Engineer: What is the starting design, and how does it sit on its target?

Analyst: It is a 77-residue minibinder with three helices and a long loop after the first, and the prediction cannot place it reliably on the target, copper resistance protein B from Gammaproteobacteria. Every structure and effect discussed here is computed, with no binding measurements behind it.

Engineer: Here is the target sequence: MRKLALILLAAGGGWSSGSLAELNRVYHPYVEQNERELEYGAVWRDVTDDNIMLQRAGLGYAWAEHWFGEIYLLTESITHDNQQYRGYEAEIKWQLSEQGEYWADWGLLFETASADDIHRREVALGLLMEKELTSNWVGTVNLFAEYEFGNDIEDEFETAARAQFRYRYSPVLEPALELYLDDQDWAAGPVLTGVQKISAKTQLRWELGYLFGLNQDTPDNNIRLGIEFEF

And the starting binder, our first reference: MENYYDFFSAEEDDSPSFMDISEEDAERLAEELYEGLQEIYEEYVRSGGDEEEYRRKRRELYRRIKEKVKEERERRR

Folding the sequences together gives this model.
Amino acid sequence: MRKLALILLAAGGGWSSGSLAELNRVYHPYVEQNERELEYGAVWRDVTDDNIMLQRAGLGYAWAEHWFGEIYLLTESITHDNQQYRGYEAEIKWQLSEQGEYWADWGLLFETASADDIHRREVALGLLMEKELTSNWVGTVNLFAEYEFGNDIEDEFETAARAQFRYRYSPVLEPALELYLDDQDWAAGPVLTGVQKISAKTQLRWELGYLFGLNQDTPDNNIRLGIEFEF
Amino acid sequence: MENYYDFFSAEEDDSPSFMDISEEDAERLAEELYEGLQEIYEEYVRSGGDEEEYRRKRRELYRRIKEKVKEERERRR
């Protein structure tokens, strides 16, 4: 009971910020047709006198040339407690343009989430923009509008923005700087990303990030790991 | 045993997907893509770093490979 309330507070100030803010990710606007994906993600955050370990596992599929969907199960632990089920999240990505068709590349992200035994629900719409600034530098921006509702909670409208500036150092290592801003949480920091091609059809994407809290409502230290196997 | 990761990666880009075509076709088209990327990069170096031409040629190569993959998928339906 007390631990669930702490998790809600640590999620950045909304009555429930939903899983979007807690797992922190910058989305890219591209879809690879017929891609199948297994995903694991984890975020460790320090909070006053405690820490939170959030985990998600997901399955994704691109069923059409510009359409990708994914569902996630979410778990959470506080300090030394066992991981417990928190909720689920589903998302659909729509690639709006081919790379280079316009001055930037565009996509849309639709998300829905449910947490706290279905008491809290969220729907979100994200605008995804990416641009190759040079041959080795890539900038990405995500803008989200989020609506939270549920049983015995106030409806709440929230906005969020995310940015990534990524350097293509090598095929297996791309350092980046990421920024996260929502109504309550502000964070920024270095992220290492990469892709390891296993075959023409399979690859492993990974990321490891350290995000610093930039305001008093955000945990000072946030460590993120992501792994995606595409097959 | 060629090492495809020696080229600049386009995996976070609008890259082709080789799903739903044969393993032979996927490997052939992937090799064509990486050889093309290498050639485009070598031209970029020789030109003294013409960024606009480099990006344009990369995008054209991606589009061409995507079209070839789409053609192979249609032949197998």

Round one changes the binder's first helix, loop and second helix with E11V/S17A/A26P. What happens?

Analyst: The combination is predicted to be neutral, and the reference stays. Neither design settles on the target, so we learn little about these positions.

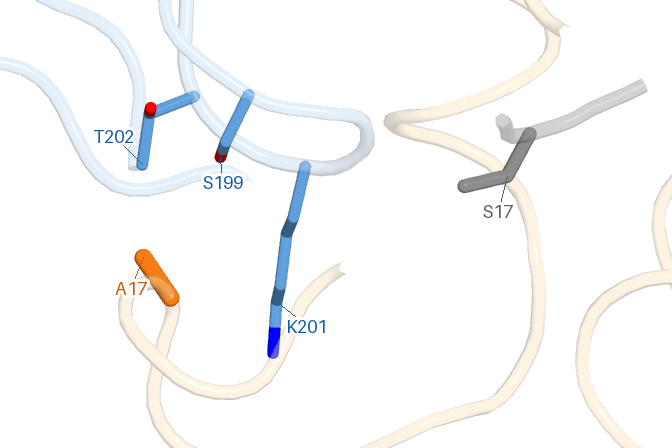
Binder change S17A near target S199, K201 and T202, in an overlay with the old side chain gray, the new one orange and target residues blue. Here and below, any dashes link polar atoms that lie close in one sampled model; the text counts only contacts that most of the models share.

Engineer: What about S22L/E27R/R58F, in the loop and the second and third helices?

Analyst: That is a poorer predicted binder, and it is dropped. It adds two hydrophobic side chains and reverses a charge, but its placement is still uncertain, so no contact explains the decline.

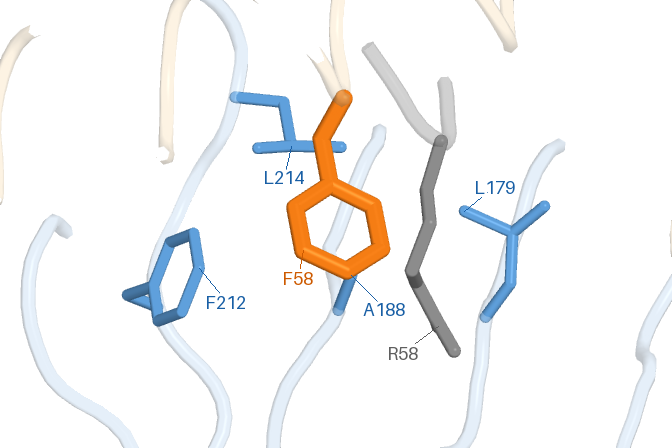
Binder change R58F, designs overlaid, with target L179, A188, F212 and L214.

Engineer: And E12L alone, in the first helix?

Analyst: E12L is predicted to boost binding greatly and becomes the reference. The binder now has a defined position. Its L12 rests against target R166, V195 and R205, and its backbone hydrogen bonds to R166. Leucine probably suits the nonpolar surface offered by valine and the arginine stems, where a glutamate would be costly to strip of water.

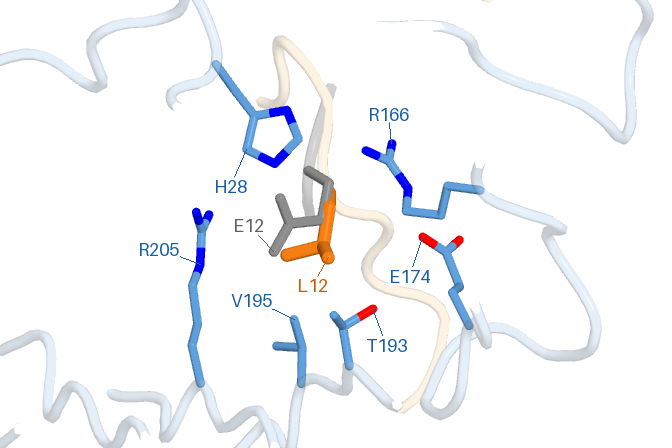
Binder change E12L among target H28, R166, E174, T193, V195 and R205.

Engineer: How does R73H fare, late in the third helix?

Analyst: It brings a large predicted loss and is discarded. Binder R73 hydrogen bonds to target Q33, and with histidine the whole placement becomes uncertain. The shorter ring may be unable to reach that partner.

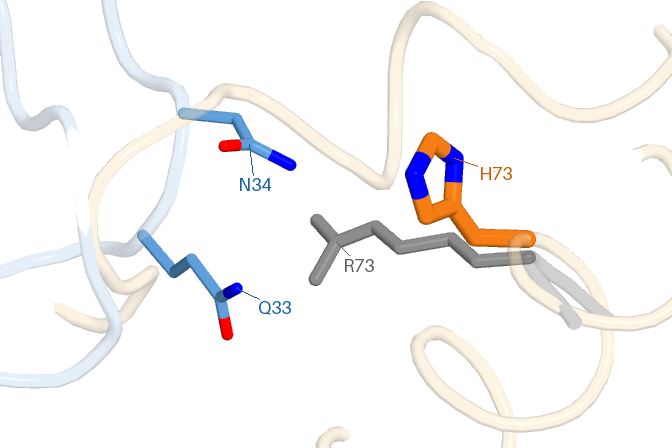
Binder change R73H, designs overlaid, beside target Q33 and N34.

Engineer: Next is D14S, in the loop.

Analyst: It is predicted to be strongly deleterious, so the reference holds. Binder D14 lies against target Y30 and Q99 and hydrogen bonds to Q95 and the Q99 backbone, though it sits near the like charge of E98. Serine removes that repulsion, yet the binder loses its defined position. It may be too small to maintain those contacts.

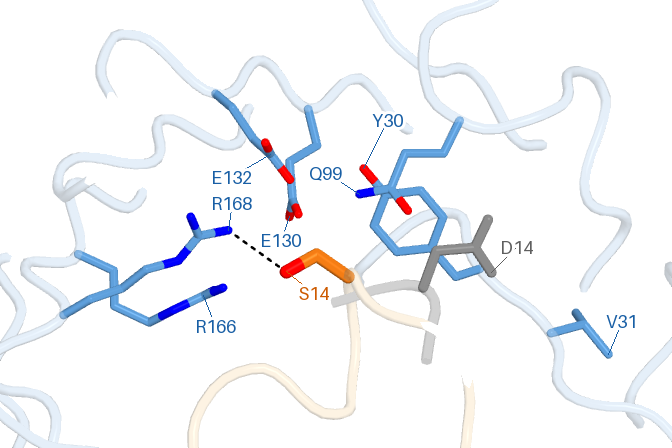
Binder change D14S with target Y30, V31, Q99, E130, E132, R166 and R168.

Engineer: What does S15A/Y62W/R73K do, across the loop and third helix?

Analyst: Together they are predicted to diminish binding, and none is kept. Binder S15 loses its hydrogen bond to target E32, and K73 only grazes Q33 and N34 where arginine bonded to Q33. W62, like tyrosine, hardly meets Q99. Binder D13 gains a salt bridge to R166, but E23 loses one to K201. The missing hydrogen bonds may matter, though the changes cannot be separated.

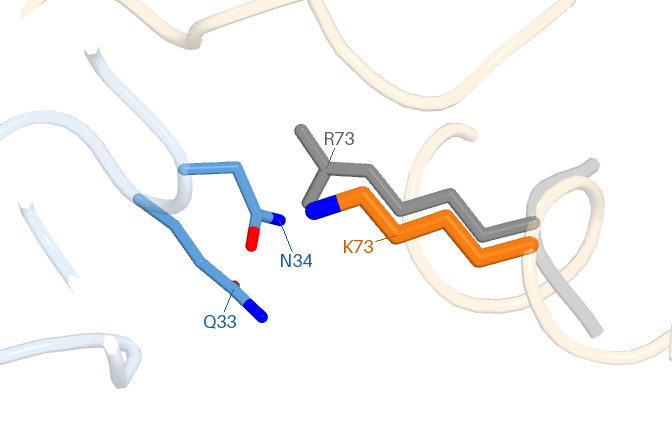
Binder change R73K beside target Q33 and N34.

Engineer: F18Y adds only a hydroxyl in the loop. What follows?

Analyst: A far poorer predicted binder, which is set aside. Binder F18 leans on target A200, while the tyrosine version has no dependable placement. The ring's surroundings may not accommodate a polar tip.

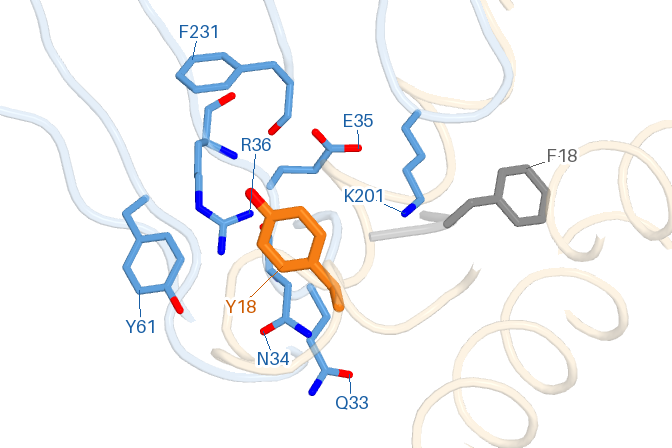
Binder change F18Y, designs overlaid, with target Q33, N34, E35, R36, Y61, K201 and F231.

Engineer: Then E11L/M19S/R59Y, in the first helix, loop and third helix?

Analyst: This is a predicted gain, and all three enter the reference. Binder L11 brushes target R168, where glutamate had no lasting contact. S19 keeps methionine's contact with N34 but gives up K201 and F231. Y59 covers Q99 as well as G100, plausibly because a flat ring fits this stretch of target loop. Binder A10 also meets P171, while L12 leaves R166 and V195. No single change can take the credit.

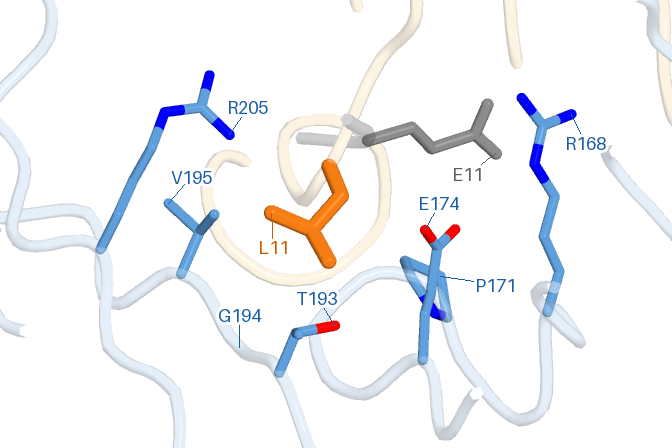
Binder change E11L with target R168, P171, E174, T193, G194, V195 and R205.

Engineer: How about A26Y, in the second helix?

Analyst: It is predicted to be deleterious, so alanine stays. Binder A26 fits against target K201, whereas tyrosine meets A200 instead, and binder Y44 loses a hydrogen bond to S135. A small side chain probably lets the helix sit closer.

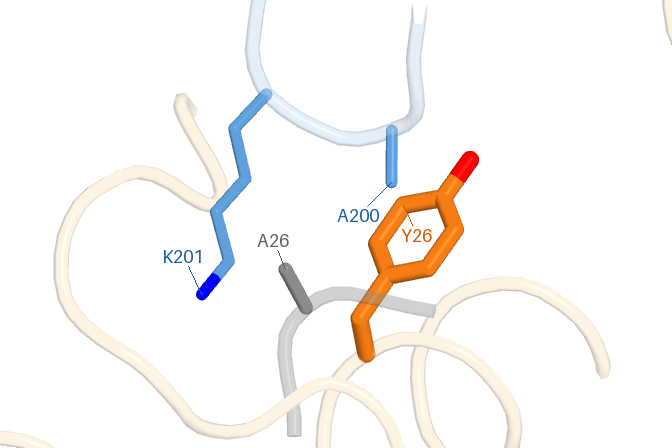
Binder change A26Y beside target A200 and K201.

Engineer: What comes of S17Y, in the loop?

Analyst: A large predicted loss, and it is not carried forward. Both side chains contact target E32, but with tyrosine the binder shifts, and its D14 loses the hydrogen bonds to Q95 and Q99. The extra bulk seems to displace the loop.

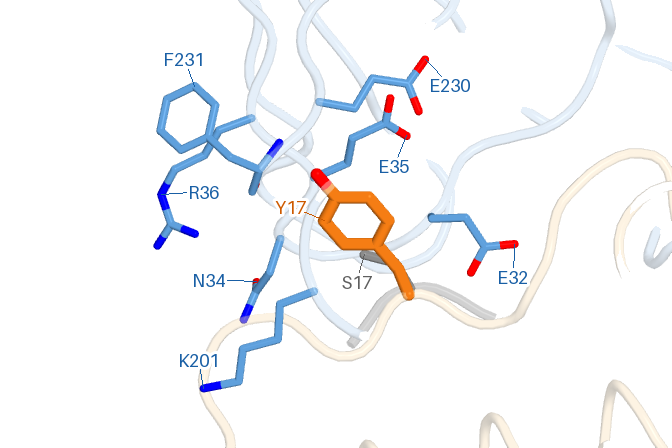
Binder change S17Y with target E32, N34, E35, R36, K201, E230 and F231.

Engineer: And F7Y, in the first helix?

Analyst: That is predicted to be neutral, leaving the reference as it is. Either ring only skims target P171, so the hydroxyl probably has little to gain or disturb.

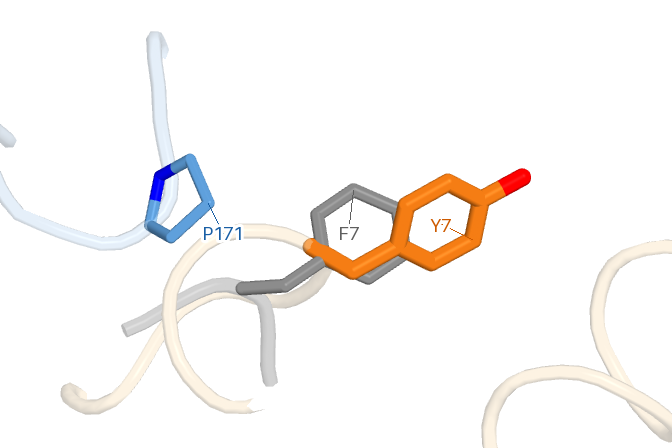
Binder change F7Y beside target P171.

Engineer: Back at loop position 14, what does D14R do?

Analyst: D14R is predicted to be beneficial and joins the reference. Arginine gives up aspartate's hydrogen bonds to target Q95 and Q99, but keeps Y30, avoids the repulsion from E98 and forms a salt bridge with E32. Binder Y62 now hydrogen bonds to E32 too, and F18 meets K201. Given the serine result, removing the acid seems insufficient: the replacement probably needs the reach to make contacts of its own.

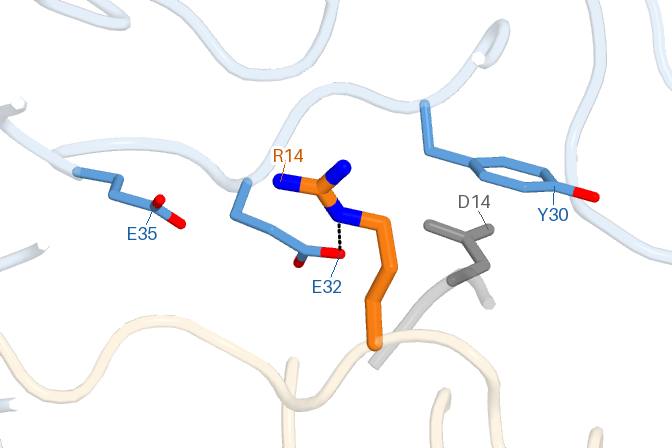
Binder change D14R, designs overlaid, with target Y30, E32 and E35.

Engineer: What about S17K, another positive charge in that loop?

Analyst: It is predicted to diminish binding sharply, and serine stays. Binder S17 now rests against target E35. Lysine keeps that contact, adds E32 and forms a salt bridge with E230, but binder R73 loses its hydrogen bond to N34. The contacts alone do not explain so large a drop. Taken with tyrosine, it suggests that position 17 has little room.

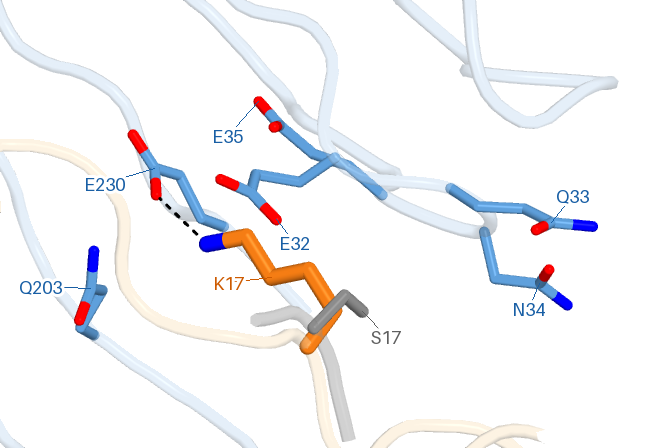
Binder change S17K with target E32, Q33, N34, E35, Q203 and E230.

Engineer: And lysine two residues earlier, S15K?

Analyst: The predicted effect is neutral, so the reference is unchanged. Binder S15 now only brushes target E32. Lysine hydrogen bonds to the backbone of A200, while binder R73 again loses its bond to N34. These may offset each other, and that lost bond is unlikely to explain the S17K result by itself.

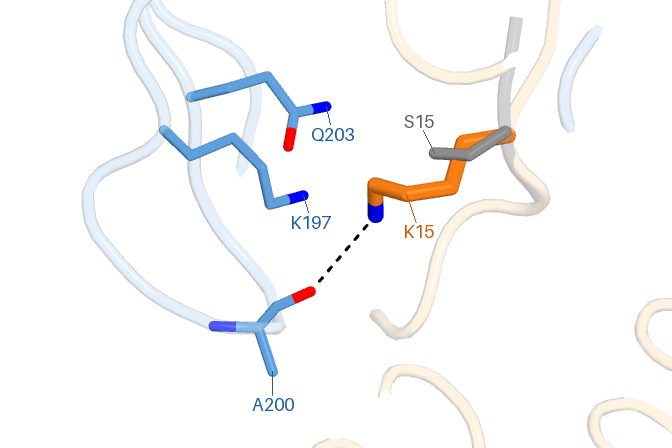
Binder change S15K with target K197, A200 and Q203.

Engineer: How does Y5H/P16K/S22N fare, in the first helix and loop?

Analyst: It is a much poorer predicted binder and is dropped. Binder Y5 lies against target K197, whereas H5 only grazes S135 and N136. K16 sits more closely against E32 than proline did, and position 22 stays marginal at K201. The binder shifts, breaking R14's salt bridge and Y62's packing with E32. Losing the tyrosine contact or proline's stiffness could be responsible, but neither is isolated.

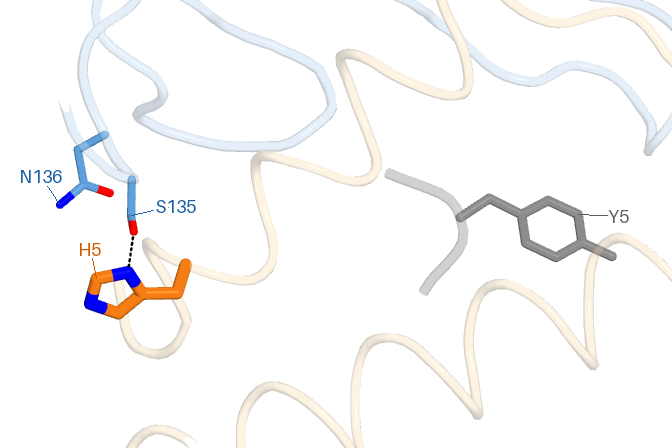
Binder change Y5H, designs overlaid, near target S135 and N136.

Engineer: What happens with F18N, in the loop?

Analyst: It is predicted to be highly deleterious, so phenylalanine remains. Binder F18 rests against target K201, while asparagine finds no stable partner. The binder moves, and despite new hydrogen bonds elsewhere, its D13 loses the salt bridges to R166 and R168. With F18Y, this suggests the position needs a nonpolar side chain.

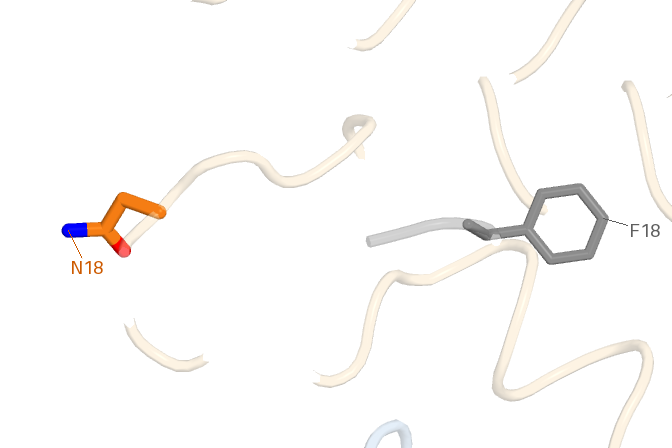
Binder change F18N, designs overlaid, with no target residue near enough to draw.

Engineer: And F8L/Y62G/K66M, in the first and third helices?

Analyst: The predicted loss is large, and the reference stands. Binder F8 hardly touches target P171, but Y62 lies against E32 and hydrogen bonds to it, and K66 forms salt bridges with E65 and E98. The variant cannot be placed reliably. Removing the partners of those acids is a likely cause, and glycine may also weaken the helix, though the individual effects are unresolved.

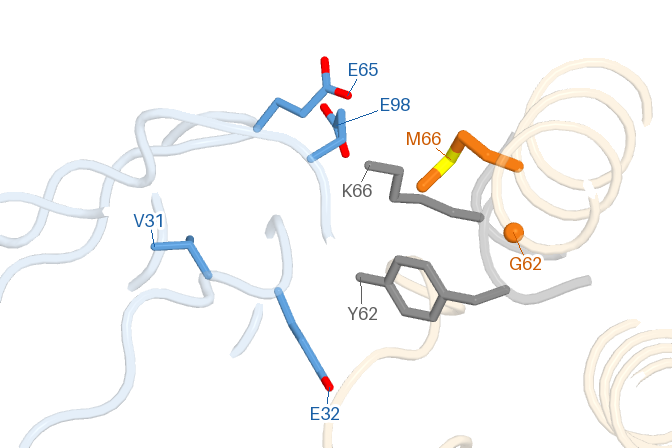
Binder changes Y62G and K66M with target V31, E32, E65 and E98.

Engineer: Which design is best overall?

Analyst: The one carrying E11L/E12L/D14R/M19S/R59Y. It is a far better predicted binder than the start, with a confidently modelled interface.

Its sequence is: MENYYDFFSALLDRSPSFSDISEEDAERLAEELYEGLQEIYEEYVRSGGDEEEYRRKRYELYRRIKEKVKEERERRR

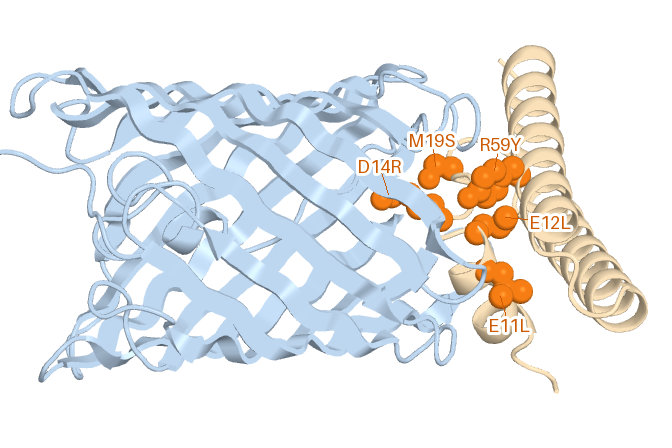
The whole final complex, with the target pale blue, the binder pale orange and side chains that differ from the start as orange spheres.

Engineer: So what does this target want from a binder?

Analyst: The predictions favor an interface carried mainly by the loop and third helix, with long positive or hydrogen-bonding side chains facing the target's acids. Binder R14 and Y62 engage target E32, K66 pairs with E65 and E98, K70 with E65, and R58 and Y59 with E132. Binder R73 hydrogen bonds to Q33 and N34. In return, binder D13 pairs with target R166 and R168, D20 with R36, and E23 with K201, though many of these pairings are not tested individually.

They also favor leucine over glutamate at binder position 12, the change that first gives a defined placement, although its early contacts do not all persist. Near target K201, they prefer phenylalanine at 18 and a small residue at 26, and beside E35, a small serine at 17.

The things to avoid are bulk at 17 or 26, polar replacements at 18, serine at 14, histidine at 73 and, probably, stripping the polar groups from 62 and 66. An added salt bridge is no guarantee of a predicted gain, so each change has to be judged by how the whole binder sits.